Mutational analysis of a minibinder against an Atopomonas polyketide cyclase family protein

The surface covered by the binder consisted of a largely hydrophobic helical stretch, edged with basic residues, and the strands and loops beside it. It belonged to an Atopomonas protein of the polyketide cyclase / dehydrase and lipid transport family. Nothing was measured in the laboratory: all structures and all effects of mutation were computed predictions.

The target sequence, possibly one domain of the protein, was: MPCPEGFIRIHSQAEIACSPAELFHYVTTPARWKEWHHSSLRTGPGAEQPLGVGARFEEDIRAGAVNAHLHWHVDHVQPEQCWIARADGTLGIELTLRYDFTNAPNGVLFQRTLDYRSRHPLLHWLHRLVLRHKVEKESAQALRELQKQIAQGMHR

The starting minibinder, of 63 residues, was: SEWERGARAYRASSPERKRELRRQFEGFKVVAREIADDEDVSEEDREEARRMLRNLHELEAED

Modelled complex:
């Protein structure tokens, strides 16, 4: 899927040693994102189970030292294959988050694609030049933590 | 340039909006300082982070 024009794309992937059903259940439950993605601080009510198309929830994030409040909705779900959510938030932030799940020899190839921008041109300039690096590091870190959580059975 | 467009948008903002933007700037400055000192980041990107810090400082000083 091509990155929309004017958006910054952050892509991360990792092979995760669990069934597609277990991984899908875990990562599509946004109230649990903070357990493996530390930029996610908290979610509002209604995010304590796997979310399907049309579900809405709020989230507070901190990327580096930059805070945002997001309003999410789930746009597309193919069970155990694909999950797409979109958000808007603080000072014109727009995001699309895509999860892809592919069978792999020792589990699931999990791919996480984040496309984002700020509608405010100064903030978008700051995101593109600086915050992108932090988000890239935090996204890669998140997938390593996800592997660890799964290996320790903490996802259950 | 993107910077020039962003600076114009900031200058045209209400005092309330400028206060909101300045709070966000503080977070970006923290990240930019981290990048500027990070040996794992390319010199080109570190220099860009230093330029961003200078540009924001100059914009804020215009009050």
């Amino acid at each position: 899927m091509p990155c929309p024009e004017g958006f910054i794309r952050i892509h991360s992937q990792a092979e995760i040693a669990c069934s597609p059903a277990e991984l899908f259940h875990y990562v599509t439950t946004p109230a649990r994102w903070k357990e493996w993605h530390h930029s996610s601080l908290r979610t509002g009510p209604g995010a304590e189970q796997p979310l399907g198309v049309g579900a809405r929830f709020e989230e507070d994030i901190r990327a580096g030292a930059v805070n945002a409040h997001l309003h999410w909705h789930v746009d597309h779900v193919q069970p155990e294959q694909c999950w797409i959510a979109r958000a808007d938030g603080t000072l014109g932030i727009e995001l699309t988050l895509r999860y892809d799940f592919t069978n792999a020899p020792n589990g699931v190839l999990f791919q996480r694609t984040l496309d984002y921008r700020s509608r405010h041109p100064l903030l978008h300039w700051l995101h593109r030049l600086v915050l992108r690096h932090k988000v890239e590091k935090e996204s890669a870190q998140a997938l390593r933590e996800l592997q660890k959580q799964i290996a320790q059975g903490m996802h259950r | 340039s993107e910077w020039e467009r962003g600076a114009r948008a900031y200058r045209a903002s209400s005092p309330e909006r400028k206060r909101e933007l300045r709070r966000q700037f503080e977070g970006f400055k923290v990240v930019a300082r981290e990048i500027a000192d990070d040996e794992d980041v390319s010199e080109e990107d570190r220099e860009e982070a230093r330029r961003m810090l200078r540009n924001l400082h100059e914009l804020e000083a215009e009050d």

All three binder helices met this surface. From the first, Trp3 and Tyr10 lay against target Leu122. From the second, Leu21, Phe25 and Phe28 followed the helical stretch, while Gln24 reached a neighbouring strand. From the third, Met52 and Leu56 met target Leu126. Each mutant was made from, and compared with, the best design so far, termed the baseline.

The first mutant carried E20T/D38E, and predicted binding held steady. Binder Glu20 had only grazed target Leu91, whereas threonine settled against it. At binder position 38, the longer glutamate retained the negative charge of aspartate and its salt bridge to target Lys137. The starting design remained the baseline.

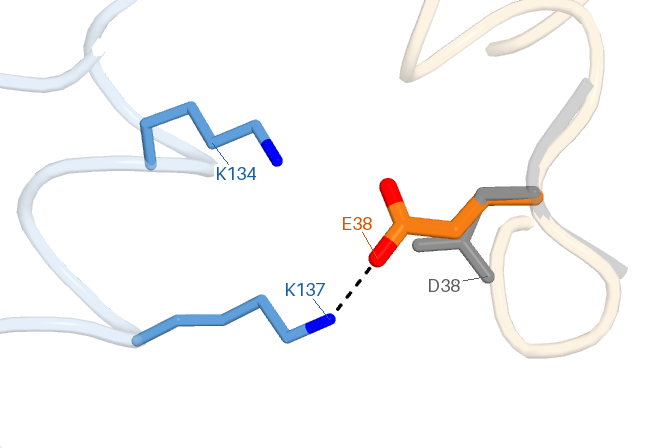
D38E is shown with the old side chain in gray, the new one in orange, and target Lys134 and Lys137 in blue. Only one of the repeated predictions is pictured each time, with dashes for its possible hydrogen bonds; the text follows the consensus of the predictions, so the two can differ.

Once L21T/F28W was made, the modelled interaction was undermined. Binder Leu21 had rested on target His120 and Leu123, and binder Phe28 among target Val66, Leu126, His127 and Leu131. The mutant could not be placed reliably on the target. Threonine may have offered too little hydrophobic surface, or tryptophan too much bulk, but the two effects were not separated.

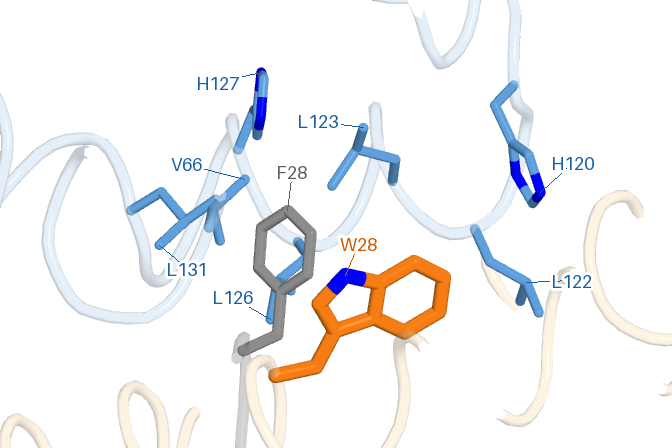
F28W is shown with target Val66, His120, Leu122, Leu123, Leu126, His127 and Leu131.

Under Y10R, predicted binding was worse. The ring of binder Tyr10 had covered target Leu122, and no dependable bound arrangement emerged with arginine. A flexible, charged side chain was probably a poor substitute for an aromatic face against leucine.

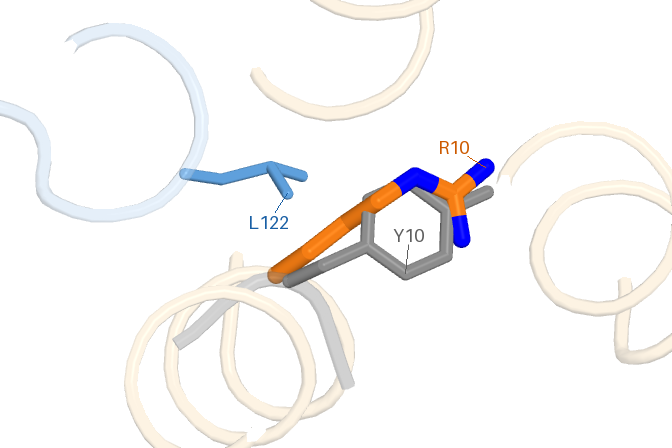
Y10R is shown beside target Leu122.

The R5W/A32F mutant was computed to be affinity-neutral. Binder Arg5 had brushed target Pro121, and tryptophan found no lasting partner. At binder position 32, alanine had touched target Val130, while phenylalanine reached Leu126 and Leu129 instead. Nearby, binder Phe28 and Val31 exchanged target Leu131 for other partners, and binder Ile35 left target Val130, suggesting that the ring redistributed the packing without improving it.

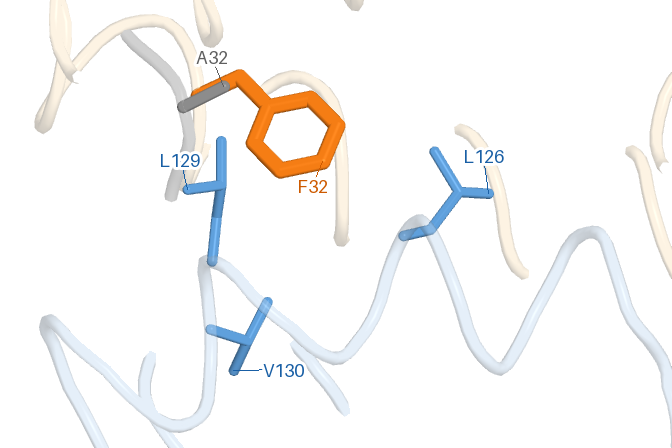
A32F is shown with target Leu126, Leu129 and Val130.

When E2Y/M52Y was tried, predicted binding dropped. Binder Glu2 had lain against target Trp125 and formed a salt bridge with target Arg128, while binder Met52 had fitted among target Trp125, Leu126 and Val130. The mutant's position on the target was uncertain, and either the lost charge or the rigid ring at position 52 could have been responsible.

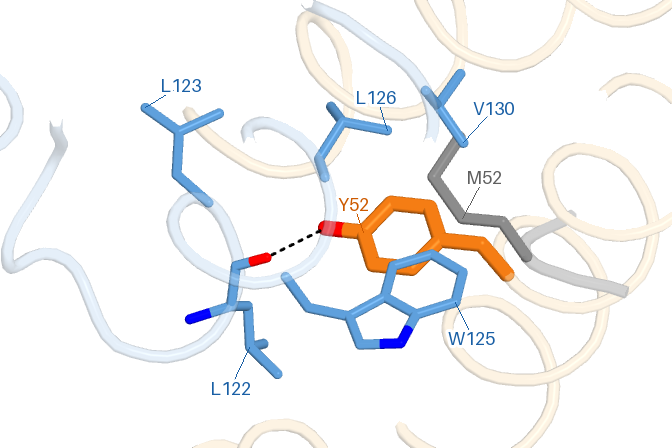
M52Y is shown with target Leu122, Leu123, Trp125, Leu126 and Val130.

With M52Y made alone, the computed interaction was also weakened, again without a well-defined complex. This mutation was therefore sufficient for a loss. Methionine could presumably bend to fit target Trp125, Leu126 and Val130 in a way that a flat ring bearing a polar hydroxyl could not.

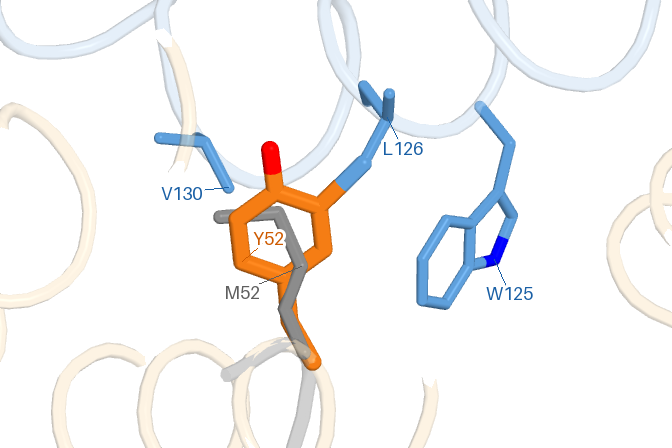
M52Y is shown with target Trp125, Leu126 and Val130.

Under L21R/F28E, binding was expected to be worse. Both mutations put charges where hydrophobic binder side chains had covered target leucines, Leu123 at one site and Leu126 and Leu131 at the other. No trustworthy complex was obtained. The cost of removing charged groups from water was a plausible cause, although it could not be assigned to either position.

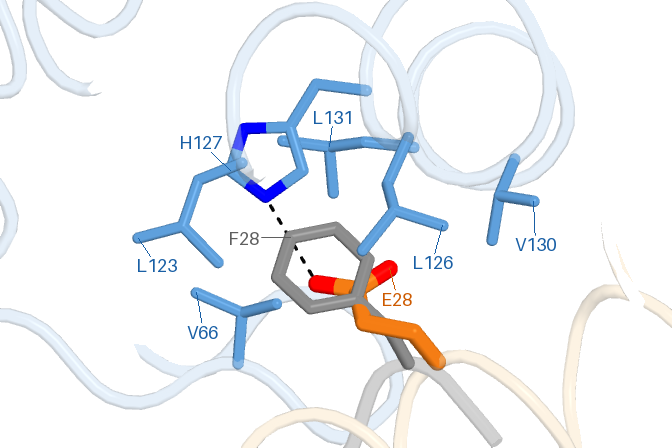
F28E is shown with target Val66, Leu123, Leu126, His127, Val130 and Leu131.

V30I was an affinity-neutral change in the prediction. Valine and isoleucine at this binder position both rested on target Ala65, and the extra carbon reached no new partner.

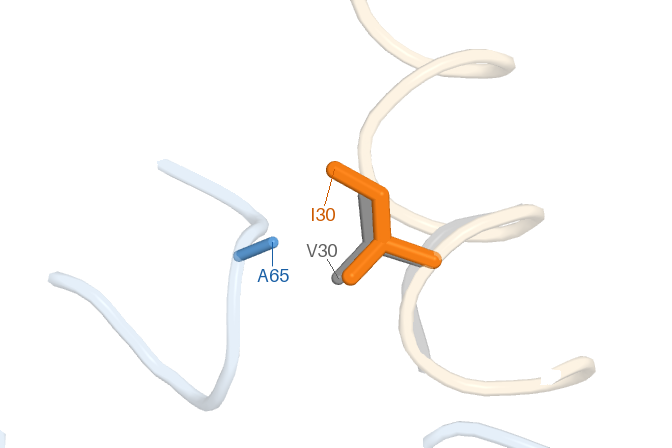
V30I is shown beside target Ala65.

V31W was tried next, and modelled binding stayed level. Binder Val31 had contacted target Val130 and Leu131; tryptophan kept these and extended to Ala63, Gly64, Val66 and Lys134. Other contacts shifted, with binder Phe28 trading target Leu131 for Val130 and binder Ala32 losing target Val130. The site apparently had room for a large ring, but the wider coverage brought no net benefit.

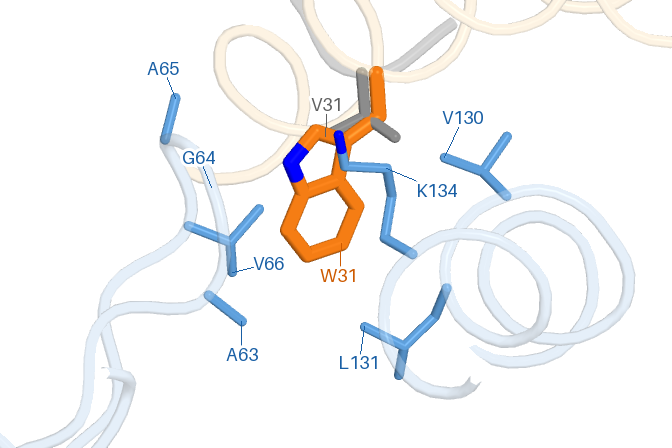
V31W is shown with target Ala63, Gly64, Ala65, Val66, Val130, Leu131 and Lys134.

Once Q24W was introduced, the predicted interaction was undermined. Binder Gln24 had hydrogen-bonded to the backbone of target Asn67 while leaning on target Leu91. The mutant had no reliable placement, and the bulky indole probably could not reproduce the bonding geometry of the slender amide.

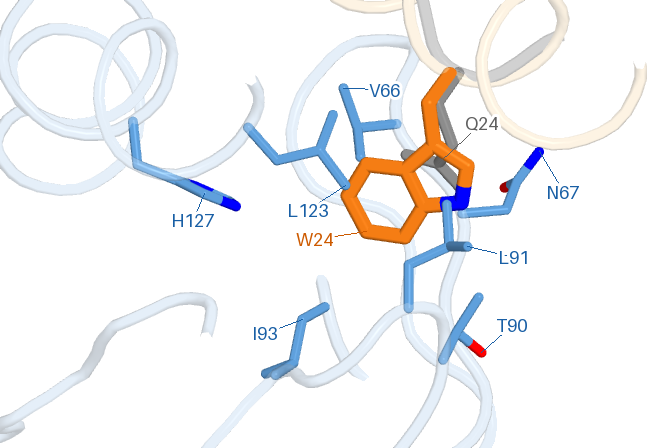
Q24W is shown with target Val66, Asn67, Thr90, Leu91, Ile93, Leu123 and His127.

Under E2M, computed binding was essentially unaffected. Methionine gave up the salt bridge to target Arg128, kept target Trp125 and added target His124, while binder Asp45 lost its packing against target His133. Either the salt bridge contributed little or the new packing compensated for it.

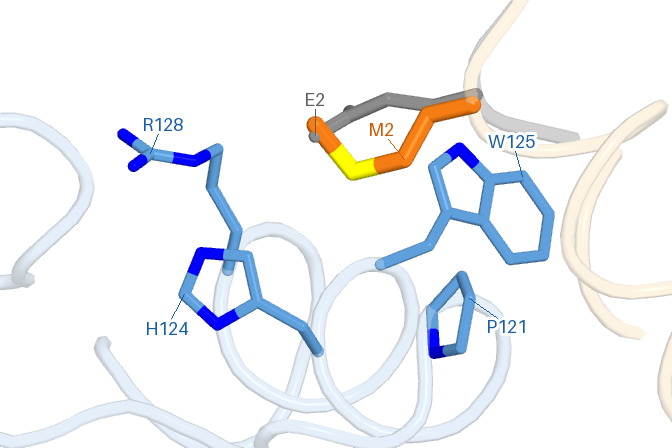
E2M is shown with target Pro121, His124, Trp125 and Arg128.

The R5Q mutant was predicted to be neutral for affinity. Glutamine sat more fully against target Pro121 than binder Arg5 had, but, as with the earlier tryptophan, this position seemed to matter little.

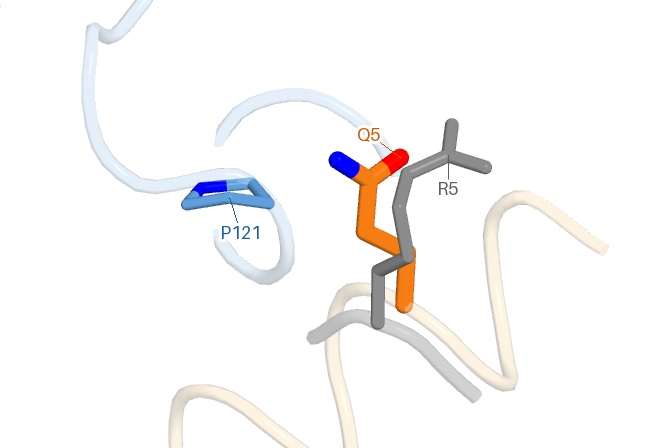
R5Q is shown beside target Pro121.

When L21W/V31F was tried, modelled binding fell. The contacts of binder Leu21 with target His120 and Leu123, and of binder Val31 with target Val130 and Leu131, gave way to an ill-defined complex. Because position 31 had accepted tryptophan, suspicion fell mainly on position 21, although neither mutation was examined alone.

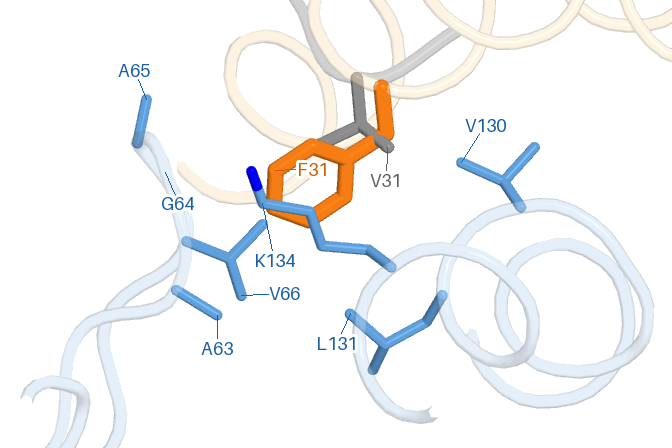
V31F is shown with target Ala63, Gly64, Ala65, Val66, Val130, Leu131 and Lys134.

Once E48R was made, the predicted interaction was strengthened. Binder Glu48 had lain against target Leu129, which arginine only skimmed, and binder Asp45 lost its packing against target His133. These contacts did not explain the gain, and the reversed charge formed no new salt bridge. The mutant replaced the starting design as the baseline.

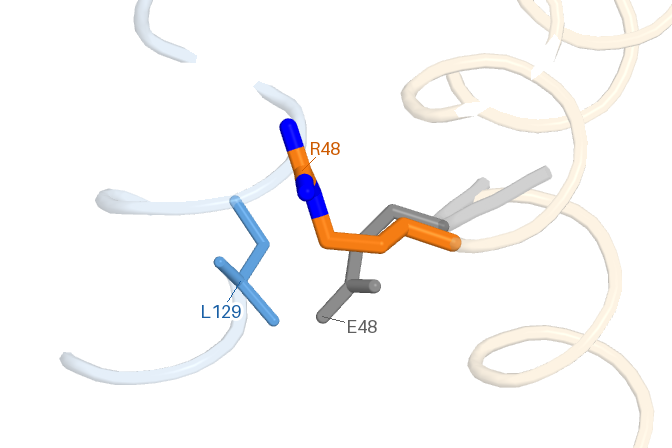
E48R is shown beside target Leu129.

Under I35N/L56W, predicted binding was about that of the new baseline. Binder Ile35 had contacted target Val130 and His133, whereas asparagine hydrogen-bonded to the Val130 backbone. Binder Leu56 had covered target Leu126, whereas tryptophan made only glancing contact with target Leu122. Among other shifts, binder Asp40 gained a salt bridge to target Lys137. Gains and losses may have cancelled, and neither mutation was kept.

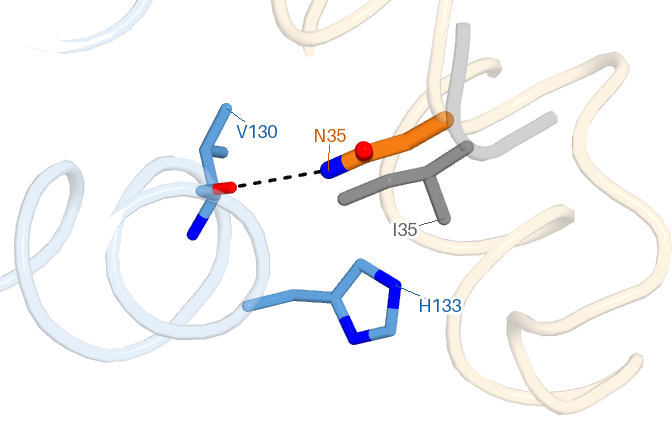
I35N is shown with target Val130 and His133.

G6S/Q24E was computed to be an affinity-reducing change. Binder Gly6 had lain just within reach of target His120, Pro121 and Leu122, where even serine might have been crowded. Glutamate at binder position 24 preserved the shape of glutamine but lacked its hydrogen-bond donor, which the backbone of target Asn67 may have required. The complex was too uncertain to distinguish these explanations.

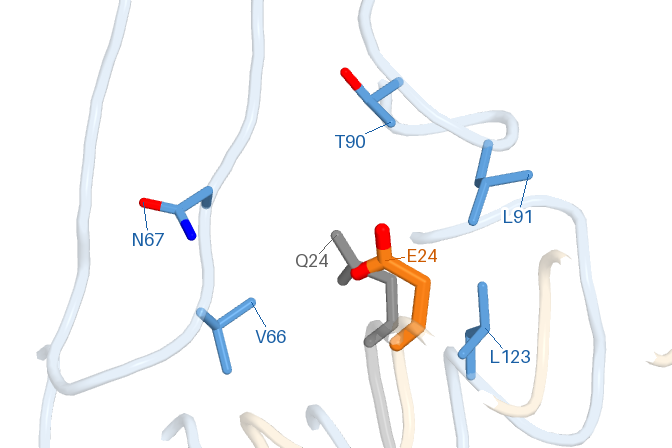
Q24E is shown with target Val66, Asn67, Thr90, Leu91 and Leu123.

V41A/R51I was tried next, and predicted binding rose. Binder Arg51 had made no persistent contact, but isoleucine lay against target Trp125. In the binder loop, alanine lost the faint contact of Val41 with target His133. Binder Ala32 and Ile35 also withdrew from target Val130, and Ile35 from target His133. Added hydrophobic cover for the target indole was a plausible source of the gain, though R51I was not isolated. Both mutations joined E48R in the baseline.

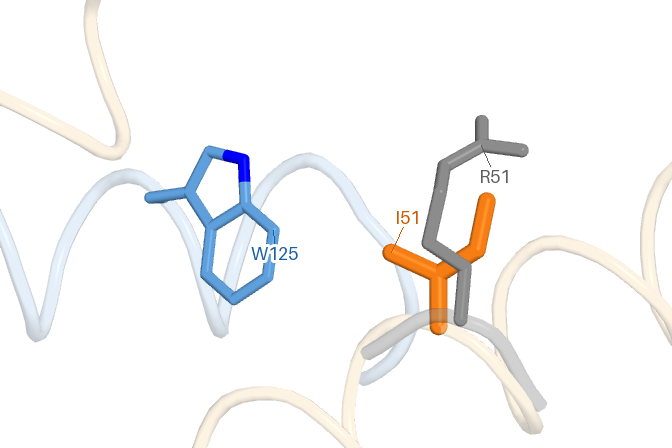
R51I is shown beside target Trp125.

Once S13E/F28H was added, the modelled interaction was strengthened. Binder Ser13, in a loop, had lacked a stable partner, whereas the longer glutamate hydrogen-bonded to target His120. Histidine at binder position 28 retained the contacts of phenylalanine with target Val66, Leu126, His127 and Leu131. The new bond may have supplied the gain while the compact ring preserved the packing, but their shares remained unknown. Both mutations were kept.

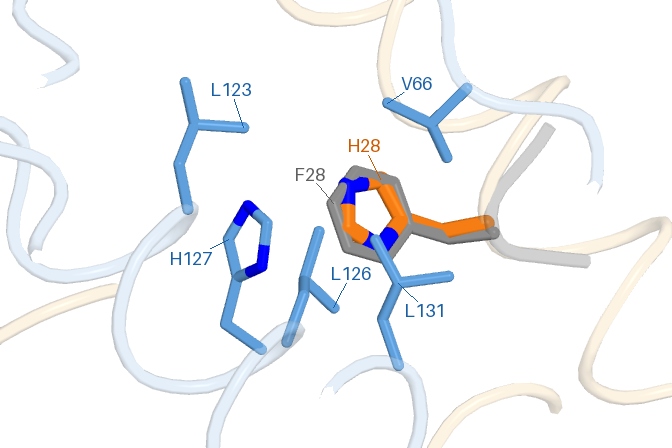
F28H is shown with target Val66, Leu123, Leu126, His127 and Leu131.

The best design overall therefore carried S13E/F28H/V41A/E48R/R51I. It was predicted to bind far better than the starting design, and its interface was modelled with confidence.

Its sequence was: SEWERGARAYRAESPERKRELRRQFEGHKVVAREIADDEDASEEDRERARIMLRNLHELEAED

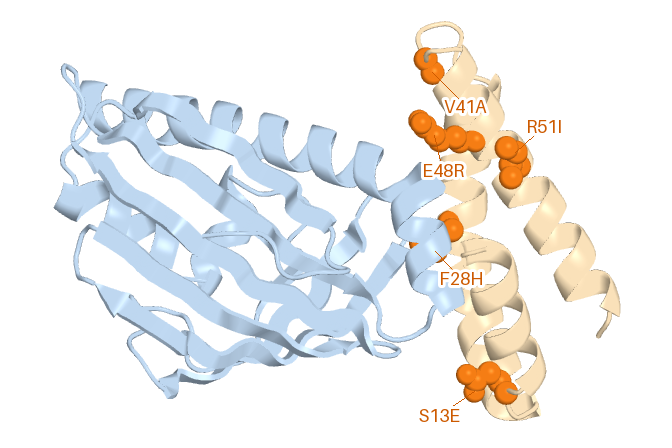
The whole final complex is shown with the target in pale blue, the binder in pale orange and the side chains that differ from the start as orange spheres.

Taken together, the predictions favored close hydrophobic cover of the target's helical stretch. Binder Trp3, Tyr10 and Phe25 covered target Leu122, while binder Trp3, Ile51, Met52 and Asn55 gathered around target Trp125. Single mutations supported an aromatic ring at binder position 10, a flexible hydrophobic chain at 52, and a slender amide at 24 for the backbone of target Asn67. Paired mutations suggested, less firmly, leucine at binder position 21, a compact ring at 28, an aliphatic side chain at 51, and a hydrogen-bonding group at 13 long enough to reach target His120. Arginine was preferred to glutamate at binder position 48, for no evident structural reason.

The predictions disfavored arginine at binder position 10, tryptophan at 24 and tyrosine at 52, as well as every pair that replaced Leu21 or Gln24, including those placing tryptophan or glutamate at 28. Extra bulk at binder positions 30 to 32 was tolerated but unrewarded, and the starting salt bridges to target Lys134 and Lys137 were absent from the best design. The favored binder kept the fit of its central side chains and added suitable partners for target Trp125 and His120.